A nanobody against the anti-sigma F factor antagonist

The surface this nanobody covers is mostly helical, with nonpolar side chains lying among small serines and glycines and a few charged residues at the margins. It belongs to the anti-sigma F factor antagonist of Eubacteriales. All complexes described here are computer models, and every binding outcome is a prediction drawn from them rather than a measurement.

Target sequence: MKIECKKINRTLLVKLYGEIDHHYTEDIRDKIDREFNKQGCNNIILDFEDVGFMDSSGIGMIIGRYKIAQEKGGKACAFGLKDNAKRIFDMSGLNKLIACFQTKEEAINSI

Starting nanobody: QVQLQESGGGLVQPGGSLRLSCAASGTNFSRSIMGWYRQAPGKERELVASILPDGFAIYAESVEGRFTISRDNVKNTLYLQMNSLKPEDTAMYYCRDLDTGSWGQGTQVTVSS

Residues are numbered sequentially along each chain, not by an antibody scheme. At the outset, the binder's CDR1 (Arg31, Ile33) meets target Ser56 and Ile59. Its CDR2 (Ser50, Leu52, Phe56, Ile58) lies against target Ile63, Lys67, Ser92, Gly93 and Leu97, while its CDR3 (Arg96, Leu98, Asp99) faces target Ser56, Arg87, Met91 and Ser92. Framework Tyr37 hydrogen-bonds to the backbone of target Met91. Each candidate carries one or more swaps in the binder and is compared with the incumbent, the best design so far.

1. With F56I+L98I, predicted binding is weaker. In CDR2, the binder's Phe56 spans target Ile63, Lys67 and Leu97, whereas the shorter isoleucine reaches only Ile63. In CDR3, Ile98 keeps target Met91 and gains a backbone hydrogen bond with target Arg87, but gives up Leu98's contact with Ser92. Binder Asp99 also loses its hydrogen bond to target Ser56. New contacts from binder Arg31, Ile33 and Leu52 apparently do not compensate, and the two swaps cannot be judged separately.

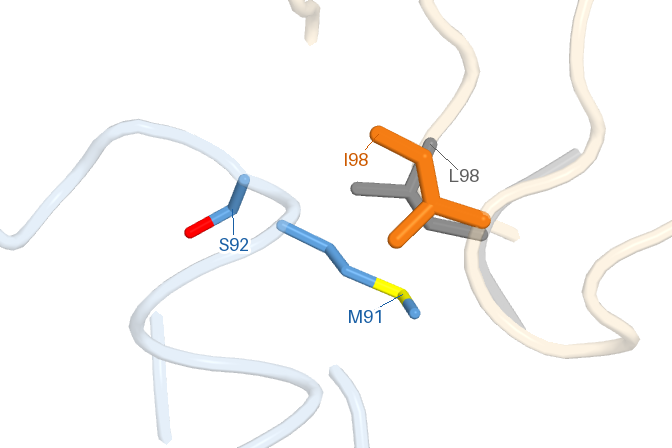
L98I beside target Met91 and Ser92, with the old side chain in gray, the new one in orange and the target's residues in blue. Throughout, dashed lines are the polar contacts of just the one model drawn; the text goes by what most predictions agree on, which may be fewer bonds.

2. The F56Q+D99S candidate is expected to be a much weaker binder. The model cannot place it reliably, so its new contacts are unknown. Glutamine puts a polar amide where the binder's Phe56 ring covers target Ile63 and Leu97, and serine shortens the Asp99 side chain at target Ser56. Either change could contribute.

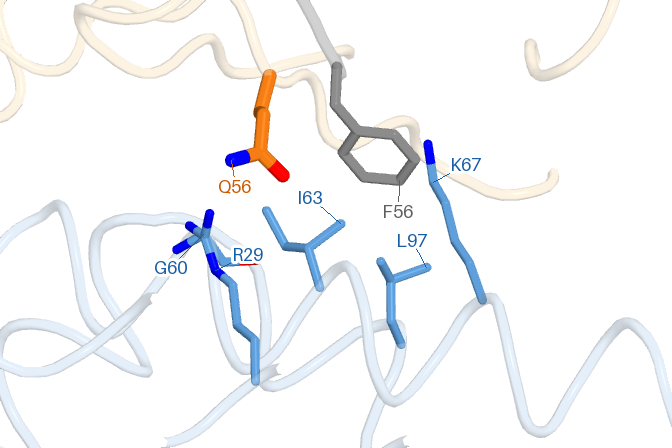
F56Q with target Arg29, Gly60, Ile63, Lys67 and Leu97.

3. Predicted affinity is far lower for I58V+L98R, which has no dependable docked arrangement. Valine trims the binder side chain that rests against target Gly93 and Leu97. Arginine brings a positive charge to the place where Leu98 meets target Met91 and Ser92, with the target's own Arg87 nearby. Both plausibly spoil nonpolar contact, in unknown proportion.

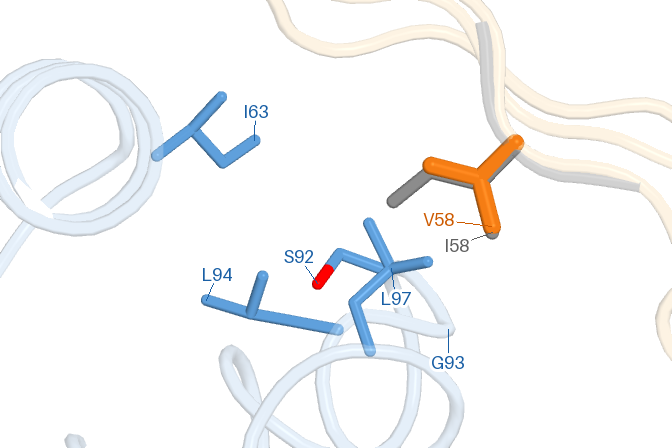
I58V laid onto the earlier design's pose, with target Ile63, Ser92, Gly93, Leu94 and Leu97.

4. The modelled interaction gets weaker with R31Y. In CDR1, the binder's Arg31 has a backbone hydrogen bond with target Ser56. Tyr31 lacks that bond and leans against target His22 instead. A ring contact with this loop histidine seems a poor exchange for what arginine provides.

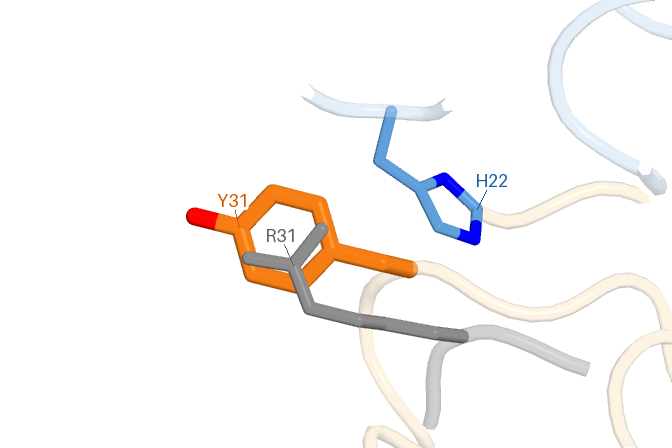
R31Y beside target His22.

5. F56G makes predicted binding much weaker, and the complex no longer takes a well-defined form. Glycine removes the whole side chain that covers target Ile63, Lys67 and Leu97, and it makes the CDR2 backbone more flexible. Because the swap is made alone, it shows that the design depends heavily on binder Phe56, probably for the nonpolar surface its ring buries.

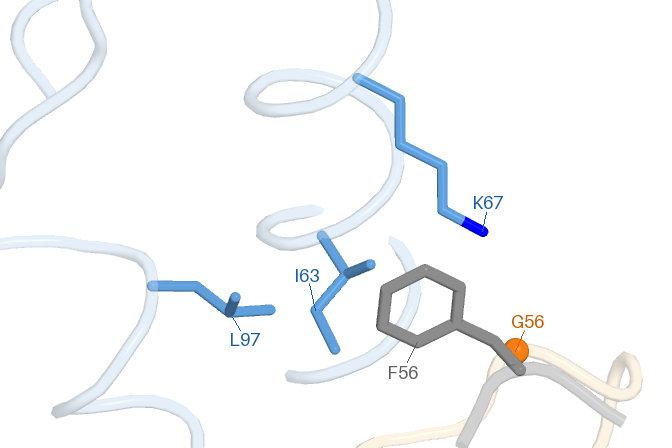
F56G with target Ile63, Lys67 and Leu97.

6. For I58W+L98G, predicted affinity is much lower, and no trustworthy binding geometry emerges. Tryptophan may be too bulky for the place that binder Ile58 occupies against target Gly93 and Leu97. Glycine takes away the leucine that covers target Met91 and Ser92. Crowding at one site, a gap at the other, or both could be responsible.

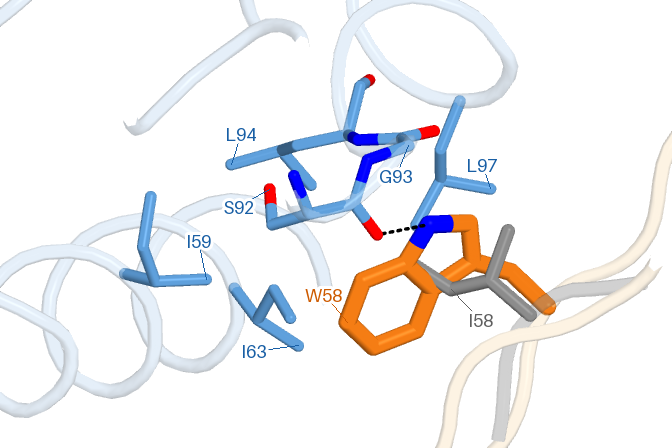
I58W among target Ile59, Ile63, Ser92, Gly93, Leu94 and Leu97.

7. The candidate carrying F56W is expected to be a weaker binder. Tryptophan touches the same target residues as phenylalanine, namely Ile63, Lys67 and Leu97, and binder Arg31 adds a contact with target His22. These contacts do not explain the decline. The larger indole may simply fit the patch less well than a phenyl ring.

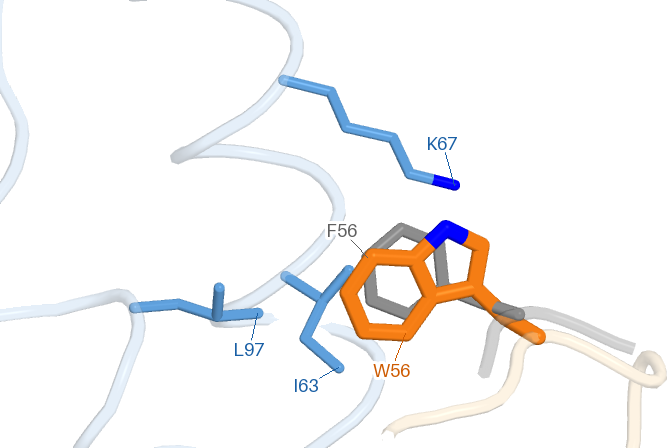
F56W against target Ile63, Lys67 and Leu97.

8. D99N lowers predicted affinity. The binder's Asp99 both hydrogen-bonds to target Ser56 and fits closely against it. Asparagine, similar in size but uncharged, keeps the hydrogen bond and loses the close fit. The looser seating may matter, though so small a difference is only a partial explanation.

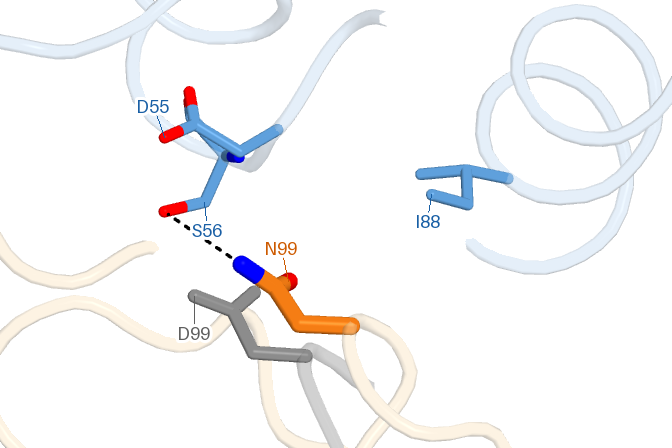
D99N near target Asp55, Ser56 and Ile88.

9. With S50N, the modelled interaction gets weaker. The binder's Ser50 sits against target Ser92 and hydrogen-bonds to its backbone. Asparagine retains both interactions and adds a bond to the backbone of target Met91, but binder Arg96 loses contact with that methionine. An extra hydrogen bond need not help, perhaps because the larger side chain disturbs a closely fitted site.

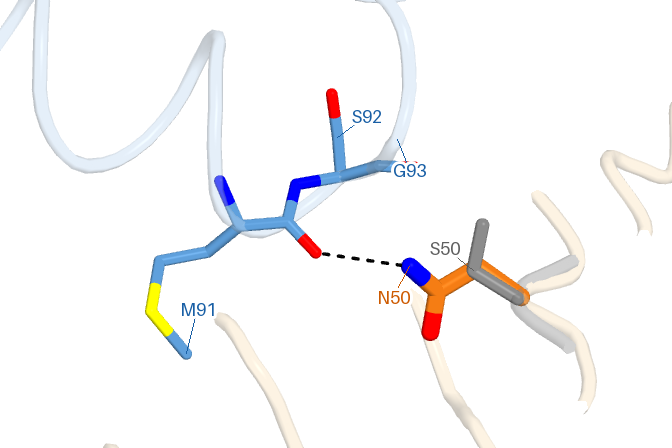
S50N beside target Met91, Ser92 and Gly93.

10. Predicted binding is far weaker with S50Q, and the model finds no convincing placement for the nanobody. Glutamine is a methylene longer than asparagine and considerably larger than the serine it replaces. The steeper decline suggests that there is little room between binder position 50 and the target backbone at Ser92.

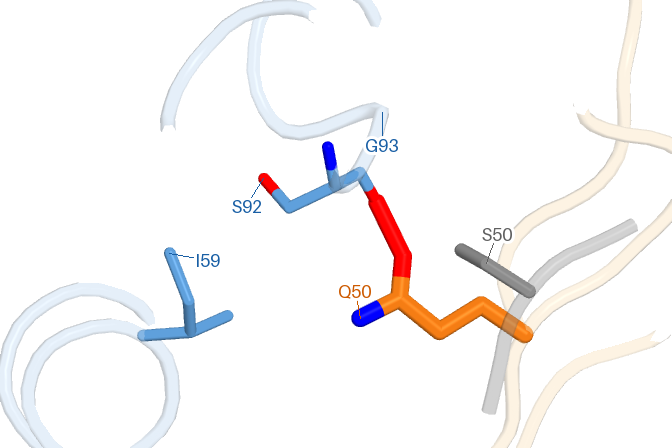
S50Q with target Ile59, Ser92 and Gly93.

11. L52I+R96L is expected to be a stronger binder. Ile52 touches target Ile63 just as leucine does. Binder Arg96 lies against target Met91 but holds its positive charge close to target Arg87, and Leu96 removes that pairing while only grazing the methionine. Elsewhere, binder Arg31 reaches target His22, Ile58 reaches target Leu94, and Asp99 adds a hydrogen bond to the backbone of target Ser56. Relief of charge repulsion is a likely cause, although neither swap is tested alone. Both are carried forward in the new incumbent.

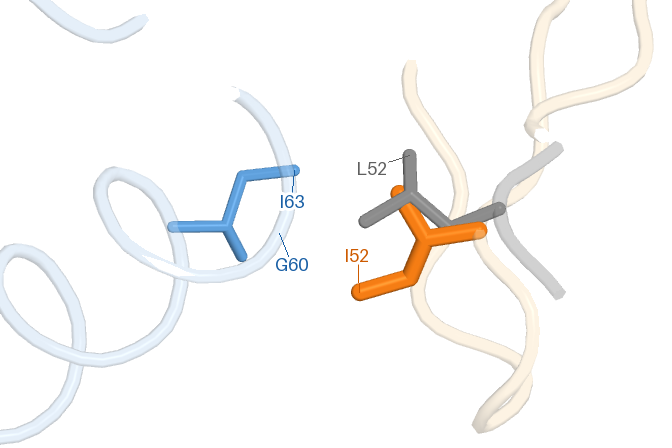
L52I beside target Gly60 and Ile63.

12. Predicted affinity is about the same with D54S+D99V. Binder position 54, in CDR2, makes no lasting contact with the target as either aspartate or serine. Val99 gives up the aspartate's hydrogen bonds to target Ser56 and only brushes target Arg87 and Ile88. Those bonds therefore seem dispensable in this background, unless the other swap offsets their loss. The incumbent stays.

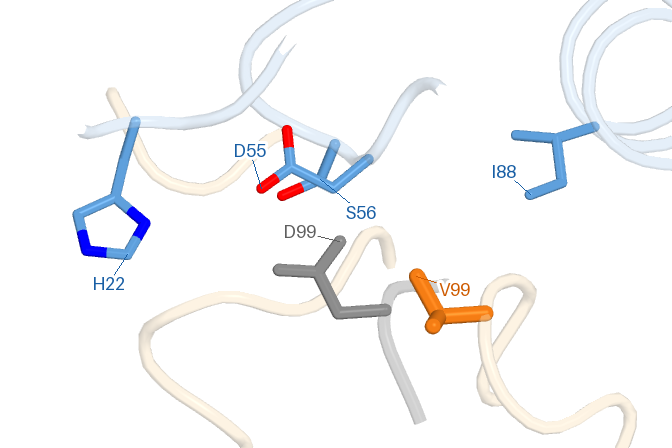
D99V with target His22, Asp55, Ser56 and Ile88.

13. D99Y leaves the modelled interaction essentially unchanged. In place of the aspartate's bonds to target Ser56, tyrosine hydrogen-bonds to the backbone of target Asp55 and Ser56 and lies against both residues and Ile88. Meanwhile, binder Ile33 loses contact with target Ser56. Gains and losses appear to balance, and Asp99 is retained.

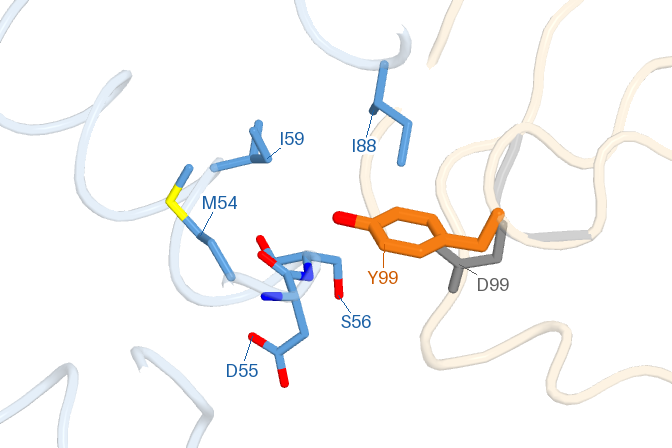
D99Y with the old binder laid onto the new pose, showing target Met54, Asp55, Ser56, Ile59 and Ile88.

14. With I52F, predicted binding is stronger. The binder's Ile52 reaches only target Ile63, whereas phenylalanine spreads across Ile59, Gly60, Ile63 and Ser92. A glycine leaves an open spot on a helix surface, and a flat ring is well suited to filling it between nonpolar neighbours. Binder Leu96 and framework Trp103 also settle against target Met91, although Arg31 loses its backbone hydrogen bond with target Ser56. The broader nonpolar contact probably explains the gain, and this candidate becomes the incumbent.

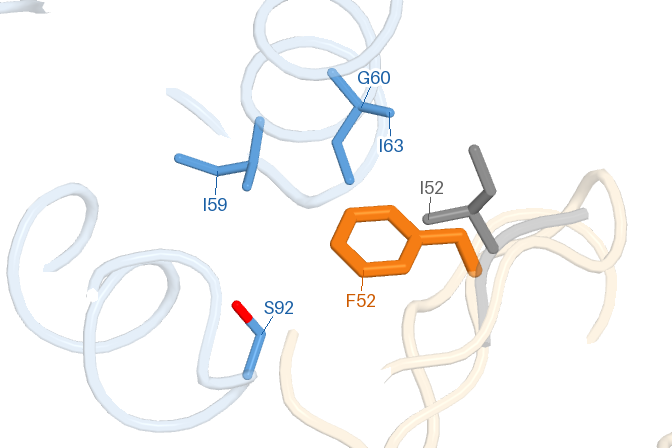
I52F against target Ile59, Gly60, Ile63 and Ser92.

15. For I58L+D99N, predicted affinity is lower. Leu58 keeps target Gly93 and Leu94 but loses Leu97, which also slips away from binder Phe56. Asn99 avoids the aspartate's like-charge approach to target Asp55, yet forfeits its hydrogen bonds to target Ser56 and only skims that residue, Arg87 and Ile88. Binder Arg31 regains its backbone bond with target Ser56 as Ile33 loses one, and Phe52 leaves target Gly60. D99N is unfavourable alone in candidate 8, so the cost of I58L remains uncertain.

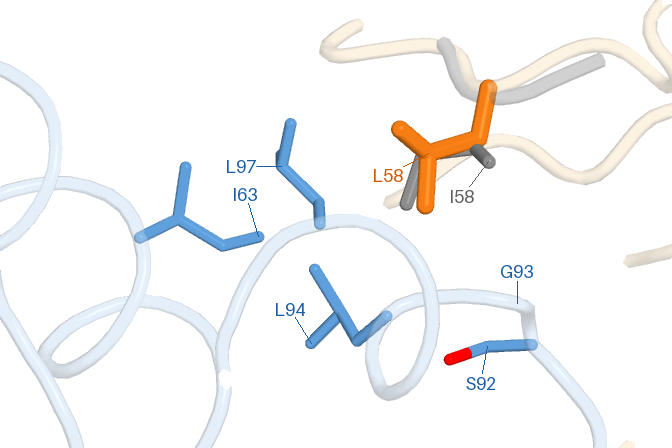
I58L with target Ile63, Ser92, Gly93, Leu94 and Leu97.

16. The S50Y candidate is expected to be a far weaker binder, and its position on the target is unresolved. Tyrosine has a hydroxyl, as serine does, but carries it at the end of a large ring that is unlikely to fit against the backbone of target Ser92. Together with asparagine and glutamine, it points to a size limit at binder position 50.

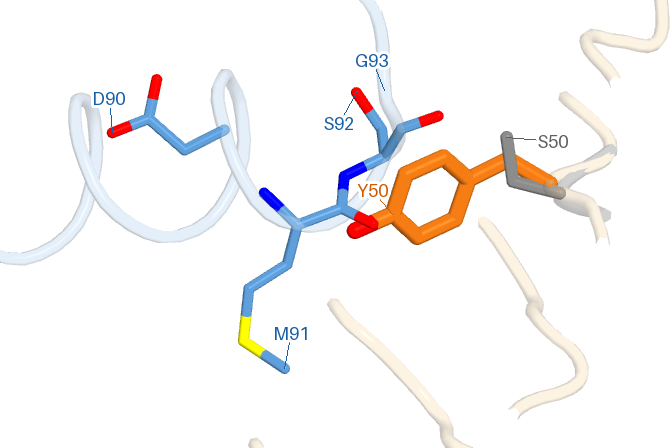
S50Y laid onto the earlier design's pose, with target Asp90, Met91, Ser92 and Gly93.

17. The modelled interaction gets much weaker with L96R+D99N. Binder Arg96 keeps contact with target Met91 but restores the positive charge next to target Arg87, while Asn99 again loses the hydrogen bonds to target Ser56. Binder Tyr37 loses its close fit with target Met91, Phe52 leaves target Gly60, and the backbone bond with target Ser56 passes from Ile33 to Arg31. The decline exceeds that of the other candidates containing D99N, which supports the inference that arginine is unfavourable at position 96.

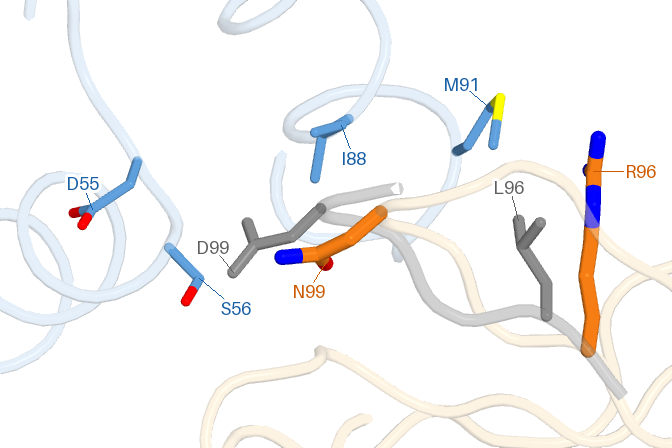
D99N and L96R with target Asp55, Ser56, Ile88 and Met91.

18. Predicted binding is much weaker for F52D+L98Y, which yields no credible arrangement of the complex. Aspartate replaces the ring over target Ile59, Gly60 and Ile63 with a charge that would be costly to bury. Tyrosine may crowd the site where binder Leu98 fits against target Ile88, Met91 and Ser92. Their separate effects are unknown.

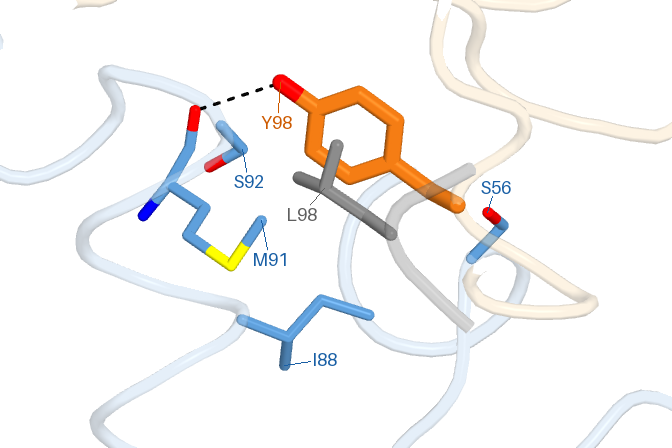
L98Y with target Ser56, Ile88, Met91 and Ser92.

The best design overall is candidate 14, which differs from the starting nanobody by L52F+R96L. Its predicted binding is much stronger than that of the start, and its interface is modelled with confidence.

Final nanobody: QVQLQESGGGLVQPGGSLRLSCAASGTNFSRSIMGWYRQAPGKERELVASIFPDGFAIYAESVEGRFTISRDNVKNTLYLQMNSLKPEDTAMYYCLDLDTGSWGQGTQVTVSS

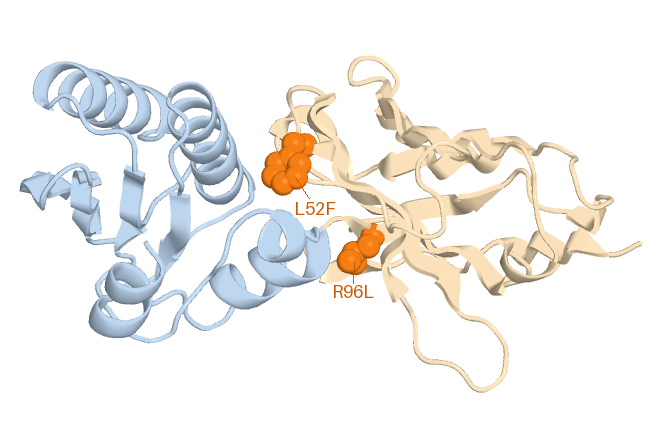
The whole final complex, with the target in pale blue, the binder in pale orange and the side chains that differ from the start as orange spheres.

The predictions favor a binder that covers this target's nonpolar surface with closely fitted side chains. CDR2 carries much of that surface, with phenylalanine at position 52 over target Ile59, Gly60 and Ile63, and another at 56 over target Ile63, Lys67 and Leu97. Binder Ile58 continues the cover across target Gly93, Leu94 and Leu97, while position 50 is best kept as a small serine bonded to the backbone of target Ser92. Around target Met91, the models favor leucines at binder positions 96 and 98, supported by framework Tyr37 and Trp103, although the evidence for keeping Ile58 and Leu98 comes only from paired swaps.

At the more polar edge, binder Arg31 is preferred to tyrosine near target His22, and Ile33 stays against target Ser56 and Ile59. Binder position 99 accepts tyrosine, and apparently valine, about as well as aspartate, but every candidate with asparagine there fares worse. The changes to avoid are enlarging Ser50, removing or enlarging the ring of Phe56 and, by inference, placing charge on the nonpolar patch or a positive side chain beside target Arg87.